# A nanobody against a Saliceae B3 domain

The target was a TF-B3 domain-containing protein from Saliceae, and the sequence used may be just one domain of it. The binding site lay mostly on beta strands, where hydrophobic and aromatic side chains were interspersed with charged ones. The binder was a 113-residue nanobody (VHH). All structures and binding outcomes described here came from computation, and none was measured.

Target sequence: MEAVNKVLSNSDTANKRLEFPVRSLQAFPMPDGQNSMEFVAFDRLQKPWKFKVSIRNEGRYPKPWLNGEWDDYVHEKGLKKGDKVIFTMDDQENGDRIYYIRAERKLFGKQKAVSFGAVKKFSQVE

Starting nanobody: QVQLQESGGGLVQAGGSLRLSCAASGNKRDLLVIGWYRQAPGKEREFVAAITWSGITRYADSVKGRFTISRDNAKNTVYLQMNSLKPEDTAVYYCASSSGKYWGQGTQVTVSS

Predicted complex (target, then binder):
């Protein structure tokens, strides 16, 4: 199931956090009375990344954002404005939720999975 | 705030086994996932295996089927059982929180042919 699908803005790669639509908050259940939760997502190489979803009040509506190891992920994967990040989730029979993260970049007019150092190494390594 | 200490490294012949231990302490939030990473001379650190506090495990393709990660929550200790060791497994092995925010000091594993 898809949790977040977003084309990165300049701020998402520069400001150490990812903003995402309020509708995506349903994927990140908050404990009662809490404005944040932490979770682990696994990348395509099975490496774990710890993220934190927080809800900020800005203007008229709460704005969800994600930080934790987001900046580390951006740097390790070489993400830039215009890249797409996708979080997915898998609900286990015991009630646990497993999160996954990947990124995609348009190459030659097509979206491709983004890998570390792979702009010219298209899907064969990593 | 987070302290990680590896033990159990050593010299072993190819085909042999070693069990590494990682004693961890710190905030529960910072210990949500513990991983093993390794660094061979002249190479960058690479991911080996990870385990979450709930027991979900993941492995790099290069060790899948040979290495097993486990944890003992009562002792706050994570283990890496390494079987069928190859010379290519020679490296300093590091226990780390998350993607590597906190690291242990490392333990040397040397696999002789």
């Amino acid at each position: 199931m898809e949790a977040v699908n977003k084309v990165l803005s300049n701020s998402d790669t520069a400001n150490k956090r990812l903003e995402f639509p309020v509708r995506s908050l349903q994927a990140f259940p908050m404990p009662d009375g809490q404005n944040s939760m932490e979770f682990v997502a696994f990348d395509r190489l099975q490496k774990p990344w710890k993220f934190k979803v927080s809800i900020r009040n800005e203007g008229r509506y709460p704005k969800p954002w994600l930080n934790g190891e987001w900046d580390d992920y951006v740097h390790e994967k070489g993400l830039k404005k215009g890249d797409k990040v996708i979080f997915t989730m898998d609900d286990q029979e015991n009630g646990d939720r497993i999160y996954y993260i990947r990124a995609e970049r348009k190459l030659f007019g097509k979206q491709k999975a983004v890998s570390f150092g792979a702009v010219k190494k298209f899907s064969q390594v990593e | 705030q987070v302290q990680l200490q590896e033990s159990g490294g050593g010299l072993v012949q190819a085909g042999g086994s070693l069990r590494l231990s990682c004693a961890a302490s710190g905030n529960k939030r910072d210990l949500l996932v513990i991983g093993w990473y390794r660094q061979a001379p002249g190479k960058e650190r690479e991911f080996v295996a990870a385990i979450t506090w709930s027991g979900i495990t993941r492995y790099a393709d290069s060790v899948k089927g040979r290495f097993t990660i486990s944890r003992d929550n009562a002792k706050n200790t994570v283990y890496l059982q390494m079987n069928s060791l190859k010379p290519e497994d020679t490296a300093v092995y590091y226990c780390a929180s998350s993607s590597g925010k906190y690291w242990g000091q490392g333990t040397q594993v040397t696999v002789s042919s």

Residues are numbered sequentially along each chain, not by an antibody scheme. The site comprised target strand residues E38, V40, F42, Q46 to K50, D96, I98 and Y100, with L45 and E69 in loops. Each variant was built on the current lead, initially the starting nanobody, and compared with it. All mutations were in the binder.

## CDR3 near target W49 and E69

The first variant carried G100R, replacing a CDR3 glycine that had no consistent contact with the target. Predicted affinity decreased sharply, and no reliable complex emerged. Target E69 offered a possible partner for arginine and K47 a like charge, but the model could not show why the mutation failed in this setting.

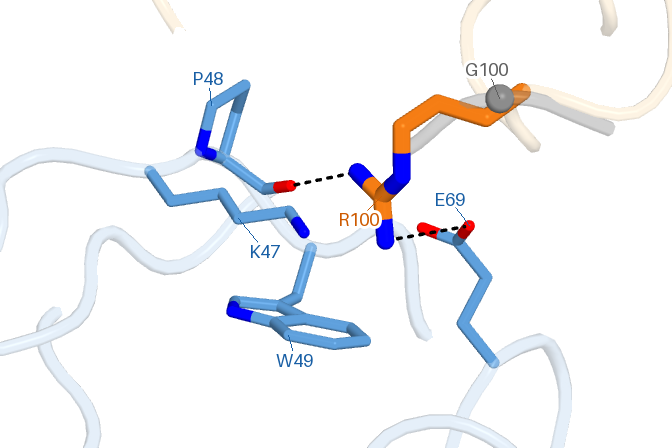
G100R is shown with target K47, P48, W49 and E69, with the old side chain in gray, the new one in orange and target residues in blue. Only one of the repeated predictions is pictured each time, with dashes for its possible hydrogen bonds; only those that persist from model to model count as bonds in the text.

S98N enlarged a CDR3 serine that hydrogen-bonded to target E69. The mutation was computed to be strongly unfavorable, leaving the binding mode uncertain. Asparagine can also donate hydrogen bonds, so the difficulty may have been its size or geometry.

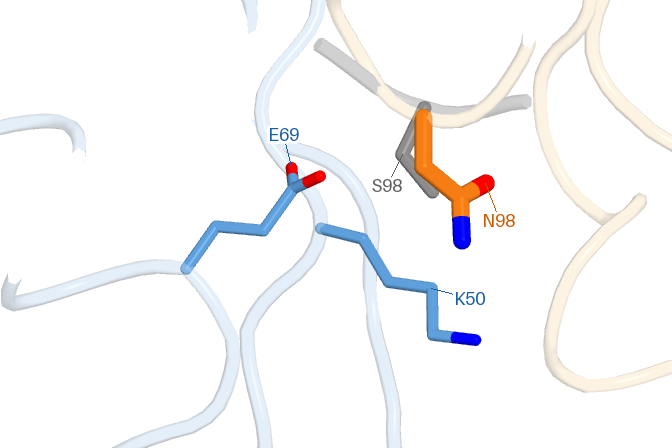
S98N is shown with target K50 and E69.

Next door, S99I replaced a serine that lay against target W49 and hydrogen-bonded to E69 through both backbone and side chain. Predicted affinity fell steeply, with no dependable placement of the nanobody. A bulky, beta-branched residue may have been hard to accommodate so close to the target.

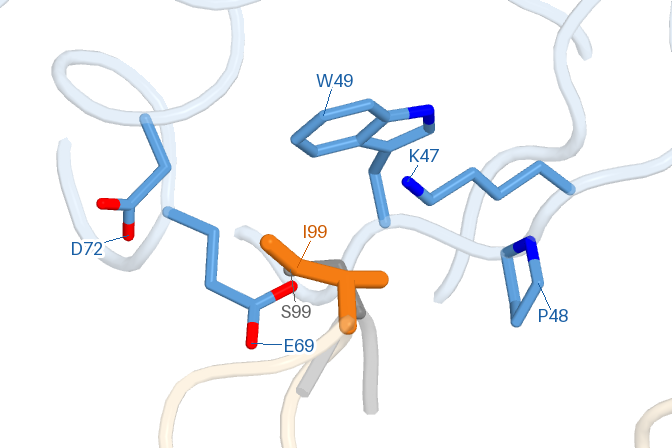
S99I is shown with target K47, P48, W49, E69 and D72.

One variant combined S54R, S98I and S99N. S54 in CDR2 had no stable contact, while both CDR3 serines bonded to target E69. The combination was computed to be highly unfavorable and gave no credible complex. Crowding in CDR3 would fit the single mutations, although the individual effects could not be separated.

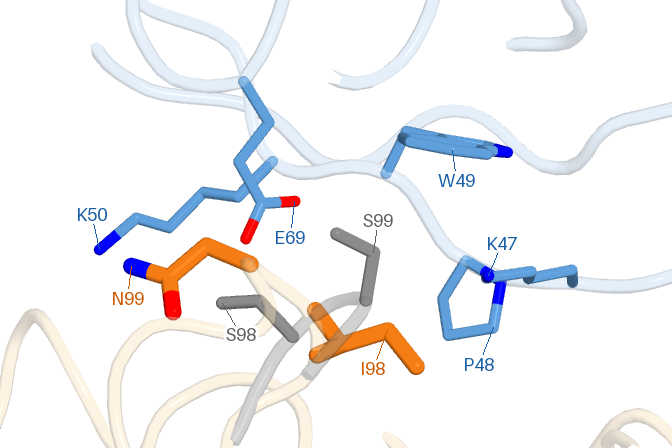
S98I and S99N are overlaid on the earlier design's pose, with target K47, P48, W49, K50 and E69.

G100P put proline in place of the non-contacting CDR3 glycine. A large decrease in predicted affinity followed, and the binding mode was unresolved. Proline restricts the backbone and lacks an amide hydrogen, either of which could have disturbed the loop.

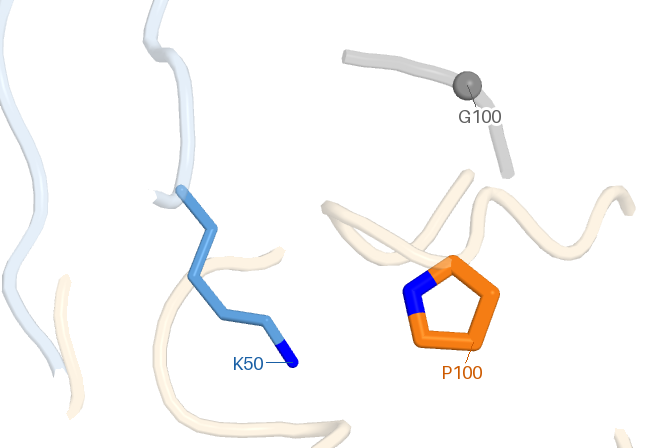
G100P is overlaid on the earlier design's pose, with target K50.

G100Y gave the same glycine position an aromatic ring. This too was computed to be strongly unfavorable, with no trustworthy complex to inspect. The starting loop may have been poorly arranged to present a large side chain here.

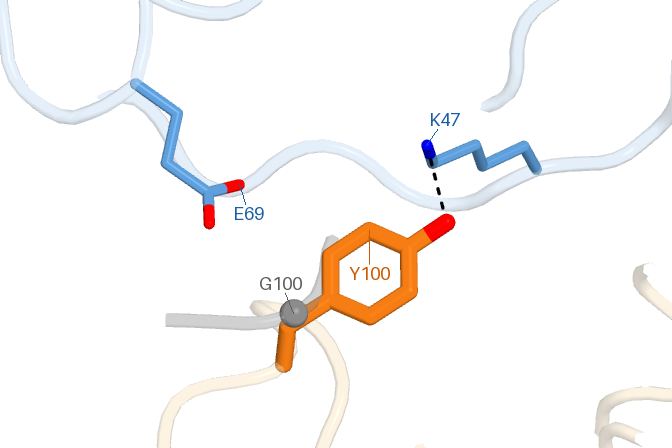
G100Y is shown with target K47 and E69.

## CDR2 and CDR1 on the target strands

I56L swapped isomers at a CDR2 position that rested on target F42 and I98. Predicted affinity decreased greatly. Leucine kept the contact with I98 but lost F42. Elsewhere, binder L32 came away from target V40 and K50, and the backbone of binder S99 lost its bond to E69. A small change in branching appeared to have shifted how the whole nanobody sat.

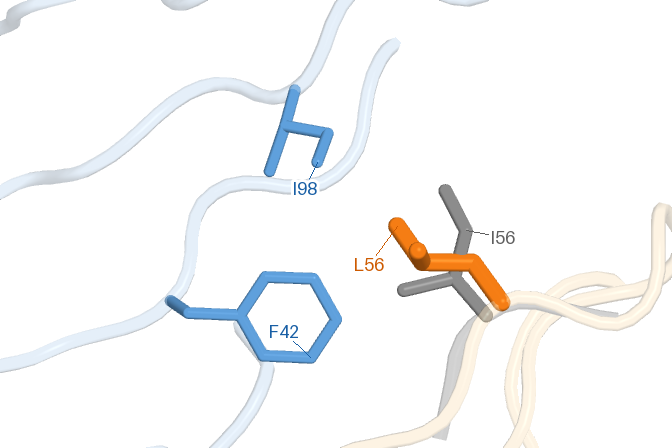
I56L is shown with target F42 and I98.

A50S added a hydroxyl to the CDR2 alanine that sat against target P48. The computed effect was severely unfavorable, and the nanobody could not be placed with confidence. A proline ring offers no hydrogen-bond partner, so the hydroxyl may have been buried without compensation.

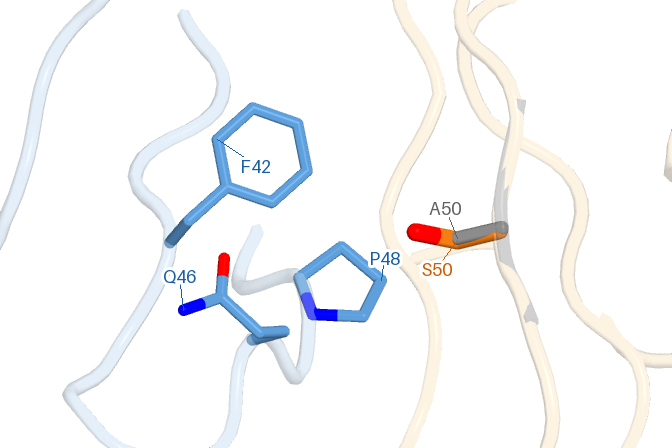
A50S is overlaid on the earlier design's pose, with target F42, Q46 and P48.

R29E, L32Y and A50L were introduced together. In CDR1, R29 had touched target E38 and made a backbone hydrogen bond to K50, and L32 had covered V40 and K50. Binder A50 had met P48. Predicted affinity dropped sharply, and no convincing complex formed. Repulsion from E38 and crowding by the larger side chains were both plausible, but neither was tested alone.

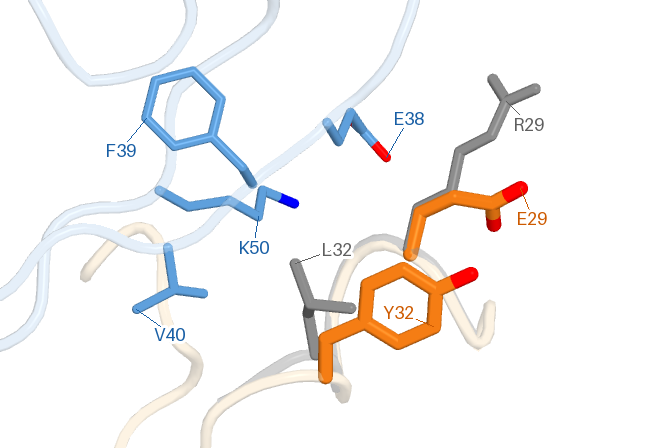
R29E and L32Y are overlaid on the earlier design's pose, with target E38, F39, V40 and K50.

## The CDR2 and CDR3 sides of the interface

The next variant joined T52L, S99A and G100R. T52 in CDR2 had only grazed target F42, S99 had engaged W49 and E69, and G100 had no lasting contact. Predicted affinity increased, and this variant became the current lead.

L52 now packed against target V40 and F42, a hydrophobic patch well suited to leucine. A99 made only light contacts, while R100 lay against W49, hydrogen-bonded to the P48 backbone and engaged E69 through a salt bridge and a backbone hydrogen bond, despite the nearby positive charge of K47. Binder S98 gained a hydrogen bond to target K50, whereas D30 lost its salt bridge to that lysine and L32 lost its contact with it.

Since G100R alone had been strongly unfavorable, its effect evidently depended on one or both companion mutations. Alanine may have let arginine take over the interaction with E69, or leucine may have steadied the complex.

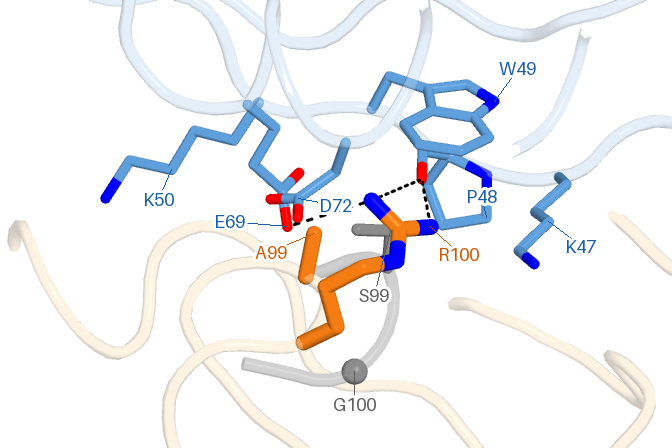
S99A and G100R are shown with target K47, P48, W49, K50, E69 and D72.

W53R replaced a CDR2 tryptophan that had no persistent target contact. It was computed to be favorable and was carried forward in the current lead. Arginine made no steady contact either, so the contacts did not explain the gain.

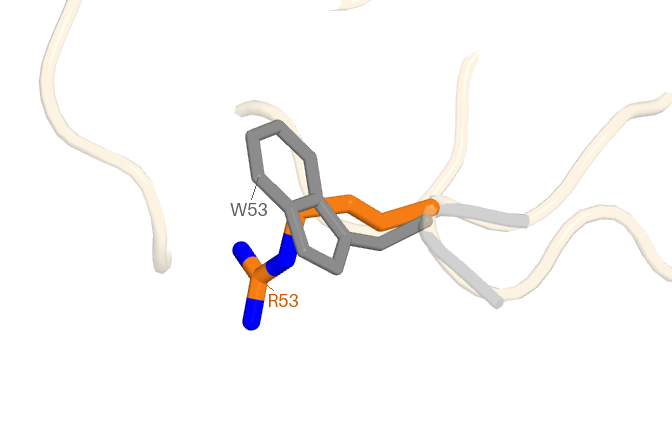
W53R is shown, with no target residue close enough to be drawn.

R100K exchanged the arginine that engaged target P48, W49 and E69 for another positive residue. Predicted affinity was essentially unchanged, and the current lead kept arginine. Lysine preserved the E69 salt bridge and the bond to the P48 backbone, but packed on K47 instead of W49. Binder A99 settled against E69, and S98 traded its hydrogen bond to K50 for simple contact. A long, positive side chain seemed to matter more than which one it was.

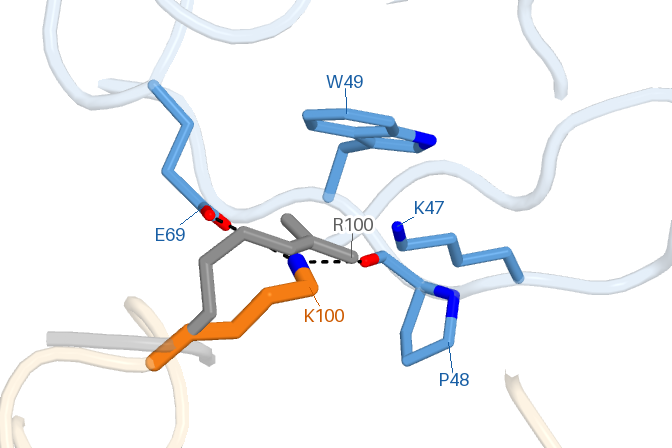
R100K is shown with target K47, P48, W49 and E69.

S98Y replaced the serine now hydrogen-bonded to target K50. Predicted affinity decreased drastically, without a reliable binding mode. Together with the asparagine and isoleucine variants, this suggested little room at binder position 98.

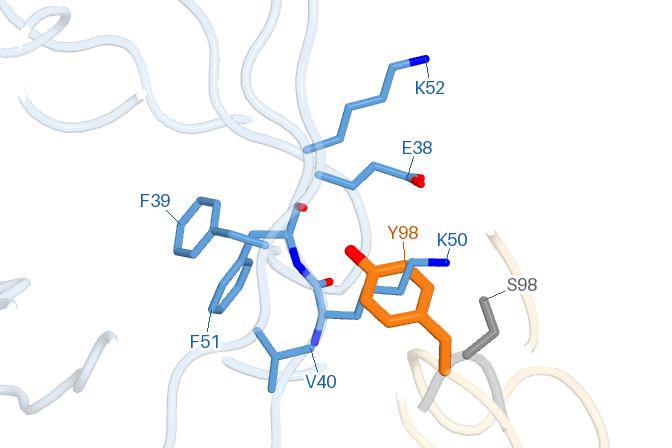
S98Y is overlaid on the earlier design's pose, with target E38, F39, V40, K50, F51 and K52.

## Around target V40 and K50

L32D put a negative charge in CDR1, where leucine was by then touching only target V40. The mutation was computed to be favorable, and the variant became the current lead. Aspartate packed against K50 and formed a salt bridge with it, although binder R100 lost its backbone hydrogen bond to E69. Restoring an acidic partner for K50, absent since D30 had disengaged, probably outweighed the lost hydrophobic contact.

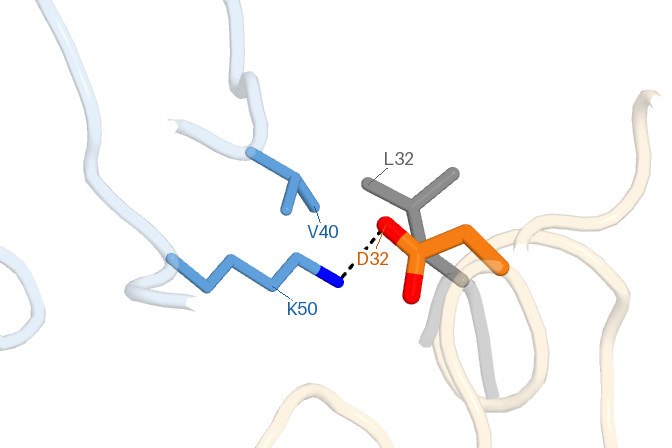
L32D is shown with target V40 and K50.

L52W enlarged the CDR2 leucine resting on target V40 and F42. Predicted affinity declined steeply, and the complex could no longer be modelled with confidence. The patch that accommodated leucine probably lacked space for an indole ring.

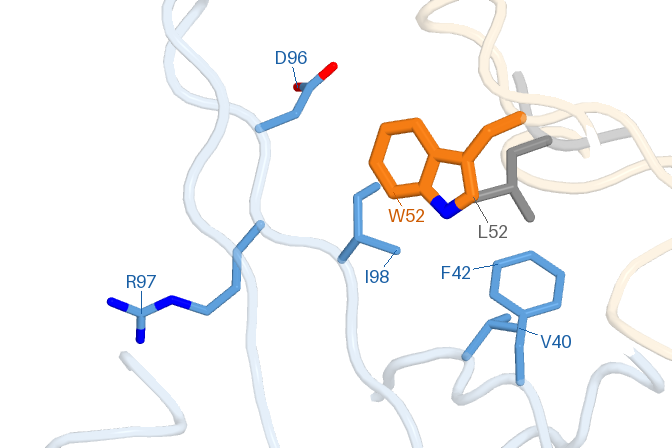
L52W is shown with target V40, F42, D96, R97 and I98.

D32V, V33A and Y59F came as a set. D32 had formed the salt bridge with target K50, V33 had bridged V40 and P48, and Y59 in CDR2 had only brushed Q46. Together they were computed to be strongly unfavorable. V32 made just a glancing contact with V40, A33 retained only P48, and F59 remained marginal. Framework Y37 gained contact with target K47, but S98 lost its bond to K50 and R100 its salt bridge to E69. Weaker charge pairing and thinner packing probably both contributed, though no single mutation could be blamed.

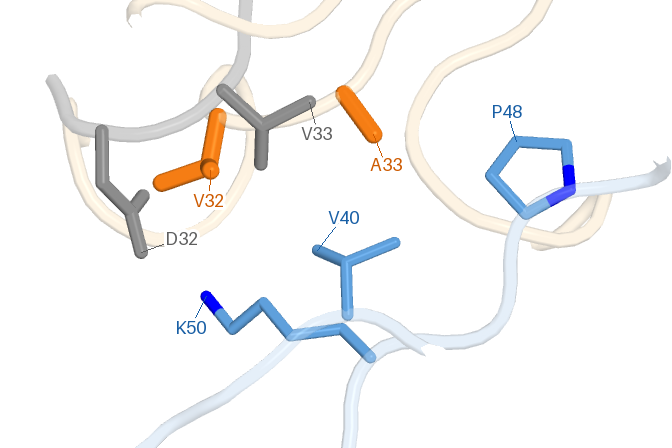
D32V and V33A are shown with target V40, P48 and K50.

## The assembled interface

The best design overall carried L32D, T52L, W53R, S99A and G100R. Its predicted affinity was far higher than that of the starting nanobody, and its interface was modelled with confidence.

Final nanobody: QVQLQESGGGLVQAGGSLRLSCAASGNKRDLDVIGWYRQAPGKEREFVAAILRSGITRYADSVKGRFTISRDNAKNTVYLQMNSLKPEDTAVYYCASSARKYWGQGTQVTVSS

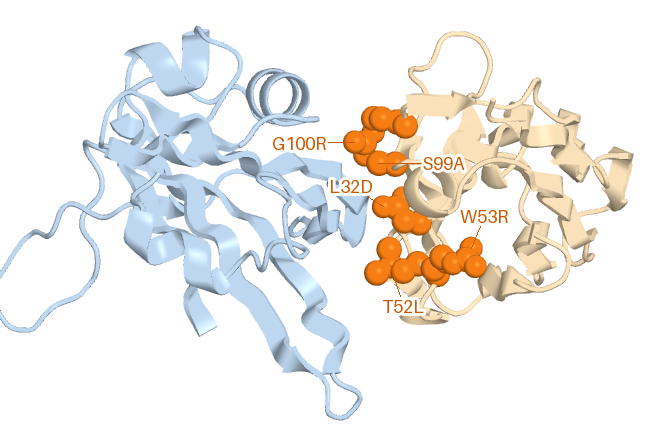
The whole final complex is shown with the target in pale blue, the binder in pale orange and the side chains that differ from the start as orange spheres.

The predictions favored close nonpolar packing on target V40, F42, P48 and I98, supplied by binder V33, A50, L52, I56 and framework F47. Binder R58 added contacts with F42 and Q46 and a hydrogen bond to target Y100. Shape mattered here: the models favored alanine at binder position 50, leucine at 52 and isoleucine at 56.

Around that patch, they favored complementary charges. Target E38 paired with binder R29, and target K50 with an acidic residue at 32, supported by S98. Target E69 took arginine or lysine at binder position 100, a benefit seen only with L52 and A99 present. Arginine was also preferred to tryptophan at 53, for no visible reason.

The predictions argued against enlarging binder positions 98 and 99, placing a hydroxyl against target P48, putting tryptophan at 52, or changing the branching at 56. Proline and tyrosine at 100 were also unfavorable, though both were tried only in the starting loop.